# Mutating a minibinder against a glycosyl transferase domain

The target is a glycosyl transferase family 1 domain-containing protein from Pseudomonadota.

Target sequence: MDLFCLHSRTEGFPNVLAEAMAMGLPCVTTDAGDAAMLLADTGVVVPKEDSAALAQGVGQLLALDQDARHALGMRAKARVEAEFSMVCARERFEEIYRRVLNKGAF

Starting binder sequence: SPTKAEVKRFFGDILRLTDEAIAANRAGDAERTVRIIREQIAIAEKMIADHGLQDDDDYMEVLAILKNNLAGAEPNL

Predicted structure:
């Protein structure tokens, strides 16, 4: 059984969590800034700096049957893919805007 | 052709709404995410129609990207 557990205290964007979600893995993460926001209800979010809560979060994933774990991972995958597409779109819109202004017959 | 002010307002609105859609998606609010993207599409379609931009690659690319974002967000409802 494959699952991903992130127990970081970092406040930066959680690239390893995003990669795990993109793979469709069921995930548990600590409630640390961007990680909790990214995973949301598509995985298990537990209090940071609480090893008992983390163990319980892992236990929640292990208690799901295989189909339920897979479905949760697929929801996480869909969520991170939507996030990535919108972030990429933002950058592309800025590029197009600059190009339109540079063409400018204003 | 759109004026410089109209161009700035258009892209300002699209970028602001993209940030709002990202925030809504991060909050797990799939209905709000989809509603924001549909608003962006309406804004882009109106800009294209008002200024006859149906052959303008830049504005048509904006519209295509928004439609792709909608397709990605609708399954999360």
């Amino acid at each position: 059984m494959d699952l991903f557990c992130l127990h970081s205290r970092t406040e930066g964007f959680p690239n390893v969590l995003a990669e795990a979600m993109a793979m469709g893995l069921p995930c548990v993460t600590t409630d640390a800034g961007d990680a909790a926001m990214l995973l949301a209800d598509t995985g298990v979010v537990v209090p940071k700096e609480d090893s008992a809560a983390l163990a319980q979060g892992v236990g929640q994933l292990l208690a799901l049957d295989q189909d339920a774990r897979h479905a949760l991972g697929m929801r996480a995958k869909a969520r991170v893919e939507a996030e990535f597409s919108m972030v990429c779109a933002r950058e592309r819109f800025e590029e197009i805007y600059r190009r339109v202004l540079n063409k400018g017959a204003f | 052709s759109p004026t410089k002010a109209e161009v700035k307002r258009f892209f300002g609105d699209i970028l602001r709404l993209t940030d709002e859609a990202i925030a809504a998606n991060r909050a797990g609010d799939a209905e709000r995410t989809v509603r924001i993207i549909r608003e962006q599409i309406a804004i882009a379609e109106k800009m294209i129609a008002d200024h006859g931009l149906q052959d303008d690659d830049d504005y048509m690319e904006v519209l295509a990207i928004l439609k792709n974002n909608l397709a990605g967000a609708e399954p999360n409802l």

All structures and effects described here come from computational prediction and may not reflect real binding.

## Design 1: E61R

In the starting binder, our first reference, Glu61 of helix 3 forms salt bridges with target Arg92 and Arg99 and rests against target Ile96. Computed against the reference, E61R is flat for binding.

Arg61 keeps the Ile96 contact but brings positive charge near both arginines. The contacts do not explain why this reversal is tolerated, although exposed salt bridges often contribute little. Glu61 stays.

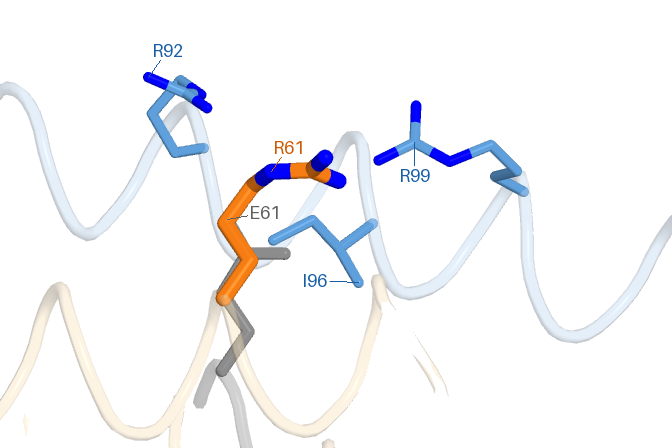
E61R beside target Arg92, Ile96 and Arg99, with the old side chain gray, the new one orange and target residues blue. Dashes in these pictures mark polar contacts in a single prediction; the text counts only contacts that most of the models share.

## Design 2: I22M

Binder Ile22, in helix 1, lies against target Met86 and Val87. Applied to this binder, I22M yields predicted binding equivalent to the reference.

Methionine meets the same two residues, suggesting that this hydrophobic patch accepts either a branched or a flexible side chain. Ile22 is retained.

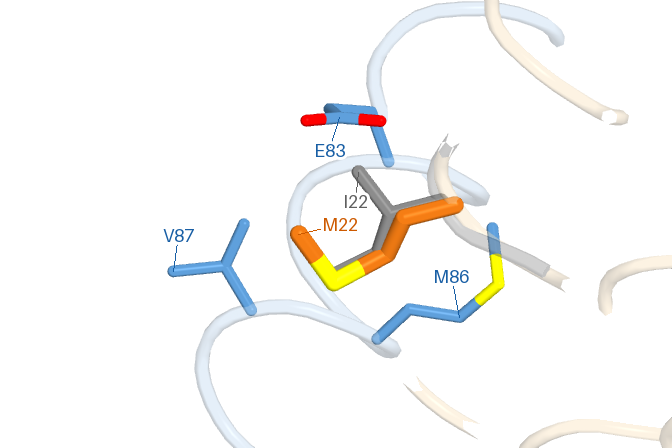
I22M with target Glu83, Met86 and Val87.

## Design 3: N69E

Asn69, in the binder's third helix, only grazes target Ser85, Met86 and Ala89. Against the target, N69E makes for essentially unchanged predicted binding.

Glu69 hydrogen-bonds to Ser85 and packs against Ser85 and Ala89, while binder Thr33 loses contact with Met86. The gain and loss may cancel, and the mutation is set aside.

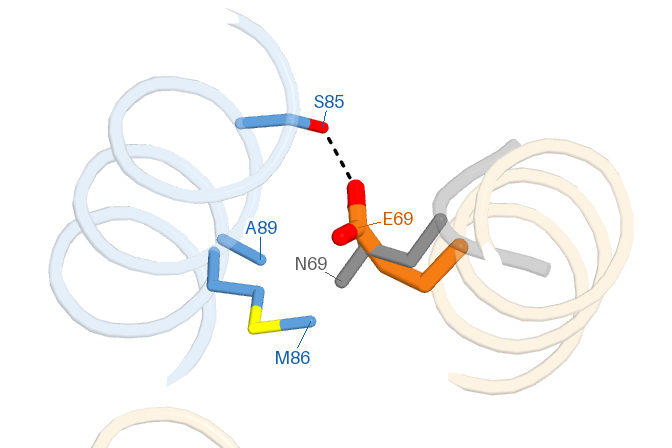
N69E with target Ser85, Met86 and Ala89.

## Design 4: I37V

Binder Ile37, in helix 2, makes marginal contact with target Met86. With I37V, predicted binding moves neither up nor down appreciably.

Valine, one carbon smaller, has no consistent contact with the target. The original contact was probably too slight to matter. Ile37 remains.

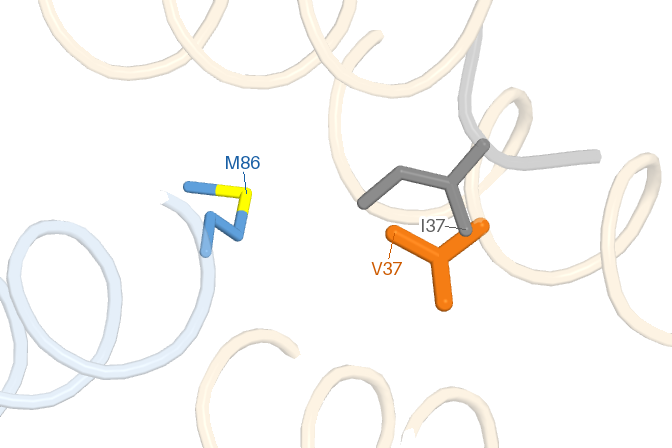
I37V near target Met86.

## Design 5: R26K

Binder Arg26, in helix 1, packs against target Met37 and Glu83 and forms a salt bridge with the latter. Its backbone hydrogen-bonds to target Arg79. R26K computes as neutral for binding relative to the reference.

Lysine gives up the salt bridge and the Met37 contact but still touches Glu83. The bond to Arg79, which needs no particular side chain, survives and may be the more useful interaction. Arg26 is kept.

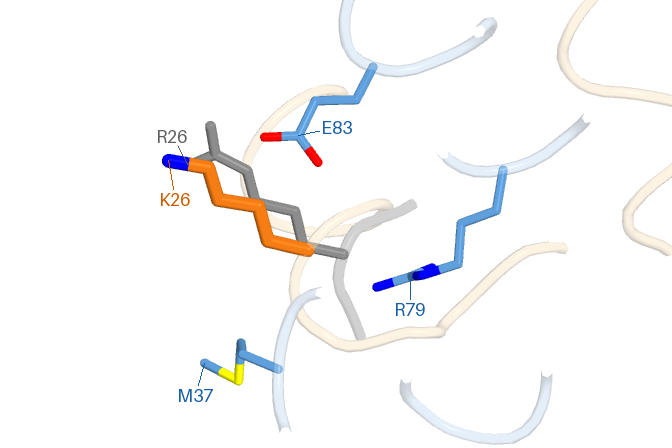
R26K with target Met37, Arg79 and Glu83.

## Design 6: P75K

Binder Pro75, in helix 3, has no lasting contact with the target. Introducing P75K yields a binder predicted to hold the target more tightly.

Lys75 only brushes target Ala78 and Glu81, so direct contact explains little. Proline lacks the amide hydrogen used in helical hydrogen bonding, and removing it may let this end of the helix settle against the target. A positive charge near Glu81 could also help. This design becomes the reference.

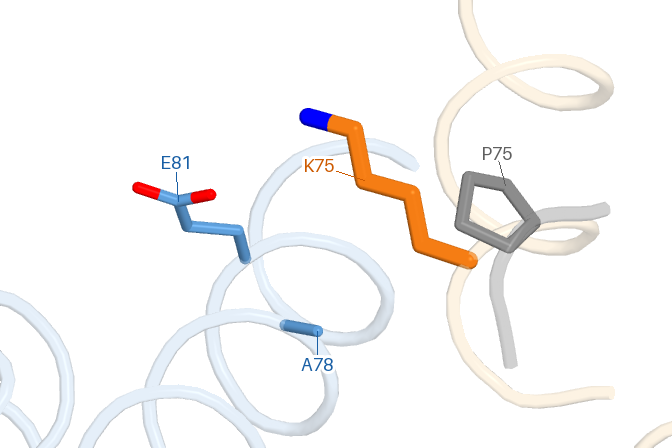
P75K with target Ala78 and Glu81.

## Design 7: D19T

Binder Asp19, in helix 1, lies against target Arg90 and forms a salt bridge with it. In the prediction, D19T makes for a binder about as good as the reference.

Thr19 hydrogen-bonds to Arg90, and binder Leu15 gains contact with target Phe93. A neutral polar partner appears sufficient for this arginine. The mutation is not carried forward.

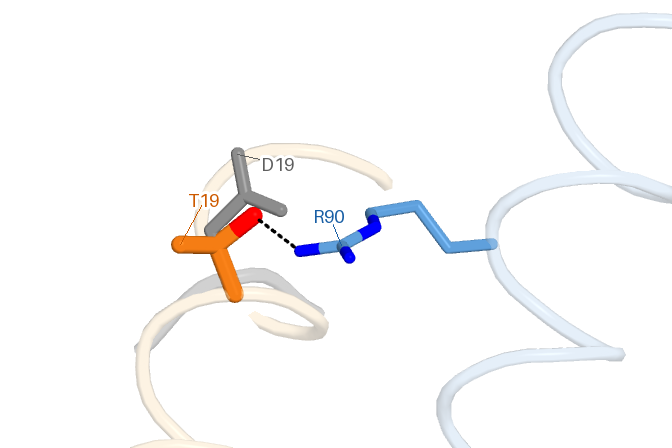
D19T with target Arg90.

## Design 8: I14L

Ile14, in the binder's first helix, packs against the ring of target Phe93. Under I14L, expected binding stays level.

Leucine reaches the same ring. The two isomers offer similar nonpolar surface, and the position of the branch seems unimportant. Ile14 stays.

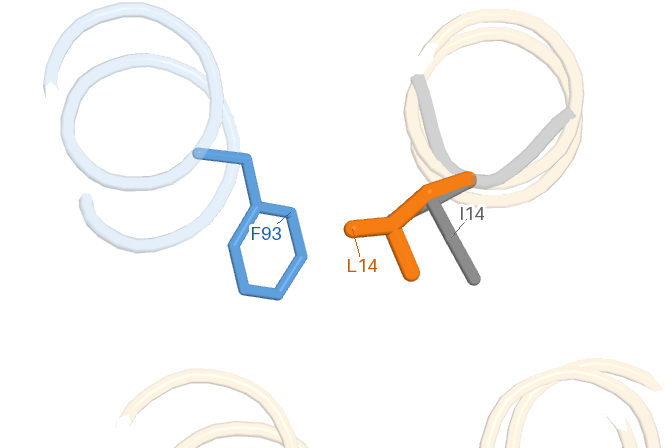
I14L with target Phe93.

## Design 9: L15E

Binder Leu15, also in helix 1, rests on target Arg90 and Glu94. Compared with the reference, L15E is computed to be flat for binding.

Glu15 still packs against Arg90 and adds a salt bridge to it, but sits close to the like charge of Glu94. Binder Lys4 also loses contact with target Phe106. Attraction and repulsion plausibly offset each other, and Leu15 is retained.

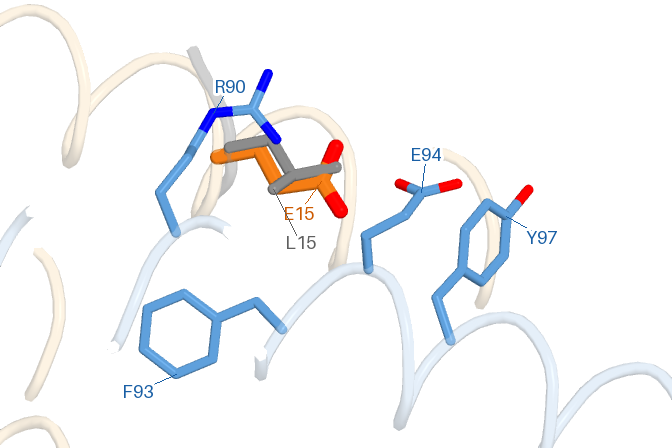
L15E with target Arg90, Phe93, Glu94 and Tyr97.

## Design 10: K8L

Binder Lys8, early in helix 1, lies against target Tyr97. Applied to this binder, K8L yields a predicted affinity matching that of the reference.

Leu8 touches both Tyr97 and target Leu101. Contact with Tyr97 is also redistributed, as binder Leu15 gains it and binder Val7 loses it. The added hydrophobic contact seems to bring little net benefit, and Lys8 remains.

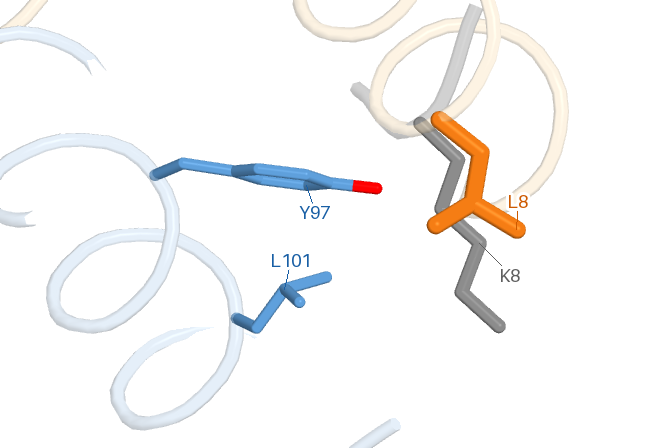
K8L with target Tyr97 and Leu101.

## Design 11: V7G

Binder Val7, in helix 1, nestles against target Tyr97, Val100 and Phe106. Against the target, V7G makes for a binder of similar predicted strength.

Glycine keeps only a trace of contact with Tyr97, and binder Tyr59 loses its contact with Val100. The contacts do not account for this tolerance, though this end of the interface may simply contribute little. Val7 is kept.

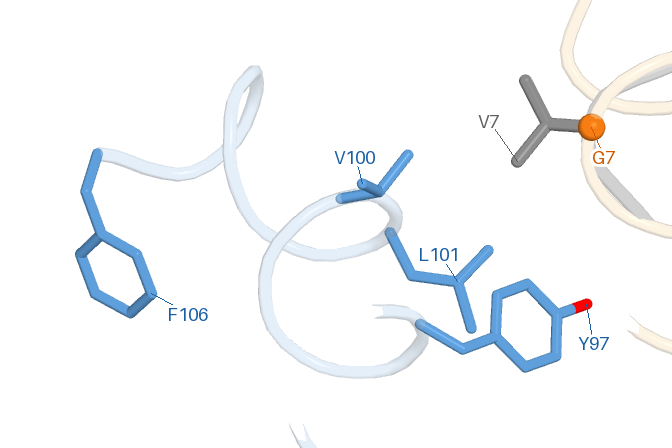
V7G with target Tyr97, Val100, Leu101 and Phe106.

## Design 12: N76S

In the reference, binder Asn76 sits at the end of helix 3, touching target Ala78 and hydrogen-bonding to the backbone of target Arg79. N76S sends predicted binding in no clear direction.

The shorter serine makes no steady contact with the target. Being near the chain terminus, the asparagine's interactions may be easily replaced by water. The reference keeps Asn76.

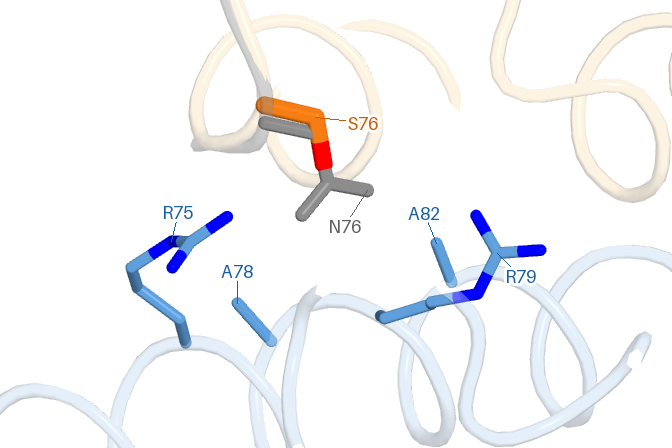
N76S with target Arg75, Ala78, Arg79 and Ala82.

## Design 13: K8Q

This design returns to binder Lys8 and its contact with target Tyr97. Computed against the reference, K8Q has no appreciable effect on binding.

Gln8 scarcely reaches Tyr97. Since lysine, leucine and glutamine all fare alike, neither charge nor packing seems decisive here. Lys8 stays.

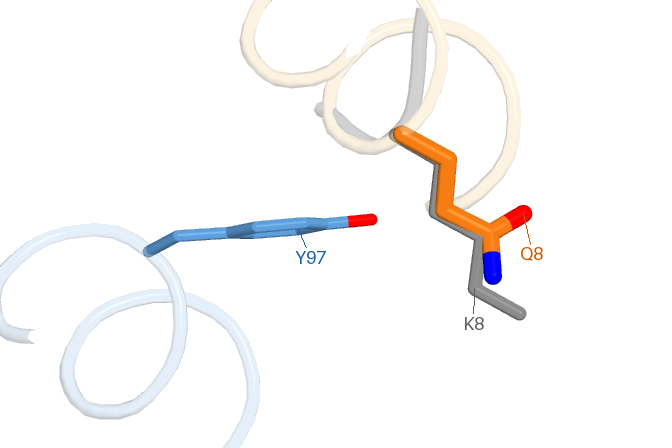
K8Q with target Tyr97.

## Design 14: G72A

Binder Gly72, in helix 3, makes only faint contact with target Ala82. Applied to the reference, G72A yields tighter predicted binding.

Ala72 itself just skims target Ala82 and Ser85, but its neighbours gain hydrogen bonds: binder Asn69 to Ser85, and binder Asn76 to the backbone of target Ala78. Alanine favors a helix far more than glycine does, so it probably steadies the segment presenting both asparagines. The binder carrying P75K+G72A becomes the reference.

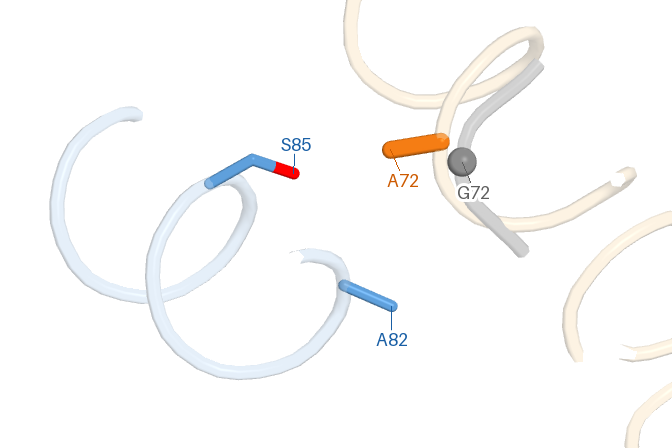
G72A with target Ala82 and Ser85.

## Design 15: N25H

Binder Asn25, late in helix 1, packs against target Met86 and hydrogen-bonds through its backbone to target Arg79. Against the target, N25H makes for a better binder in the prediction.

His25 preserves both interactions, adds a hydrogen bond to the backbone of Arg79, and packs against Arg79 and target Glu83. The imidazole ring offers a flat surface as well as hydrogen-bonding nitrogens, which likely suits this partly polar site. The reference now carries P75K+G72A+N25H.

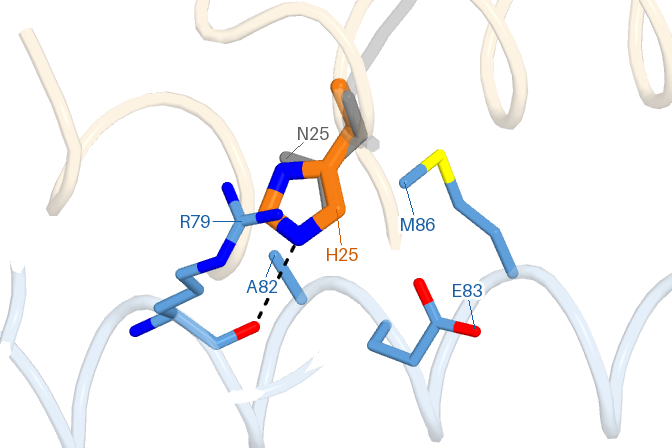
N25H with target Arg79, Ala82, Glu83 and Met86.

## Design 16: I14L

I14L is now made in the updated reference, where binder Ile14 still meets target Phe93. The predicted direction of binding is level.

Leu14 again preserves the contact, so the two isomers appear interchangeable in both backgrounds. Ile14 is retained.

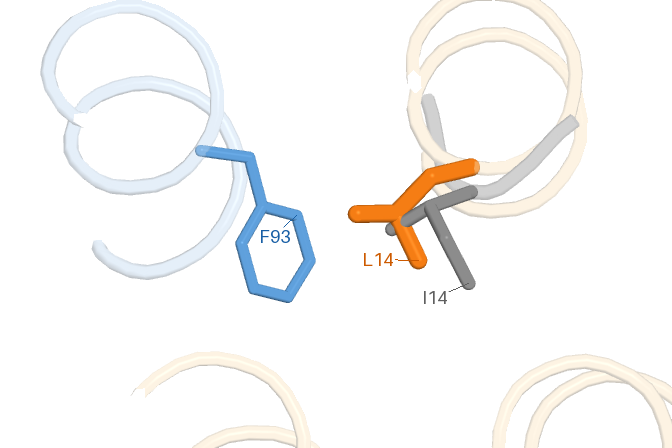
I14L with target Phe93.

## Design 17: T3S

Binder Thr3, in the loop before helix 1, lightly touches target Phe106. Relative to the reference, T3S computes as flat for binding.

Serine lacks threonine's methyl group and has no stable target contact. A glancing touch between two chain ends probably offers little to lose. Thr3 remains.

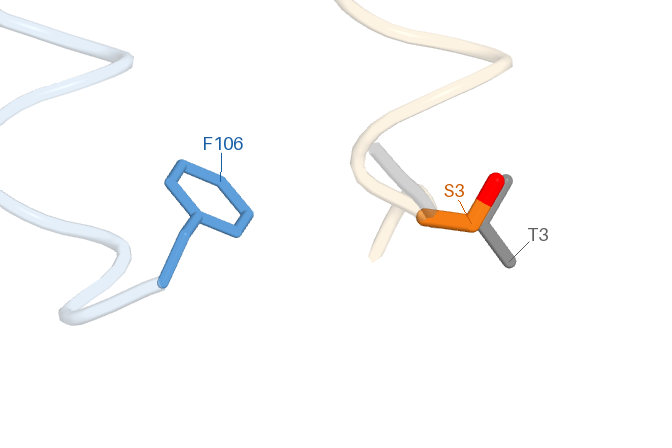
T3S near target Phe106.

## Design 18: D19N

Binder Asp19 still packs against target Arg90 and pairs with its charge. Applied to this binder, D19N yields predicted binding on a par with the reference.

Asn19 replaces the salt bridge with a hydrogen bond, while binder Leu15 loses contact with Arg90. As with threonine, a neutral hydrogen-bonding group seems to suffice. Asp19 is kept.

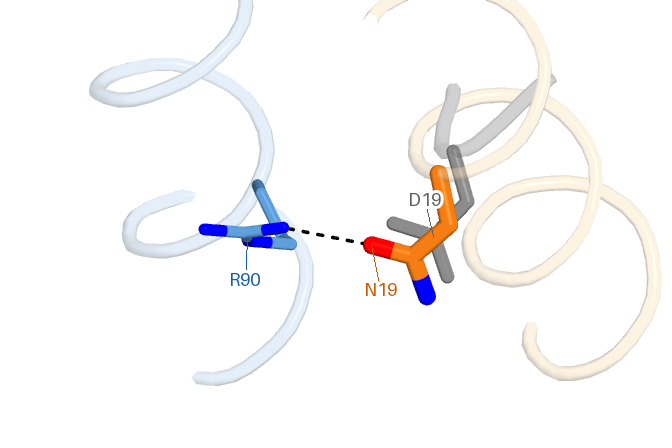
D19N with target Arg90.

## The resulting binder and what the target favors

The best design is Design 15, carrying P75K+G72A+N25H. It is predicted to bind far better than the starting binder, and its interface is modelled with confidence.

Final binder sequence: SPTKAEVKRFFGDILRLTDEAIAAHRAGDAERTVRIIREQIAIAEKMIADHGLQDDDDYMEVLAILKNNLAAAEKNL

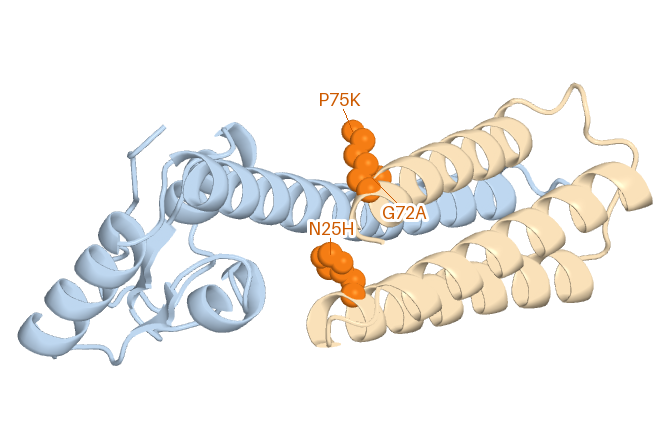
The final complex, with the target pale blue, the binder pale orange and the side chains that differ from the start as orange spheres.

In the predictions, binder helices 1 and 3 cover a largely hydrophobic strip of the target. Binder Phe11 meets target Ile96, Tyr97 and Val100, while binder Ile14, Val62, Ile65 and Leu66 surround target Phe93. Binder Ile22 covers target Met86 and Val87. Nonpolar side chains suit this strip, with leucine accepted at 14 and methionine at 22. The other core positions are untested, as is binder Asp58, which pairs with target Arg99 and Lys103, so their importance is inferred from contacts alone.

The predicted gains all arise beside target residues 78 to 86. There the predictions favor histidine at binder position 25, where it can both pack and hydrogen-bond to the target backbone. They also favor helix-compatible residues late in helix 3, with alanine at 72 and lysine at 75, which suggests avoiding glycine and proline at those respective positions.

No mutation tried is predicted to weaken binding clearly, but several kinds bring no gain. Binder position 19 does as well with a neutral hydrogen-bonding partner for target Arg90 as with an acid. An acid at 15 gains a salt bridge only alongside a like charge, and neither extra hydrophobic contact at 8 nor trimming at 3, 7 or 37 helps. The predictions therefore favor keeping the nonpolar core, steadying the end of helix 3 and fitting closely around target Arg79 over adding exposed charge pairs.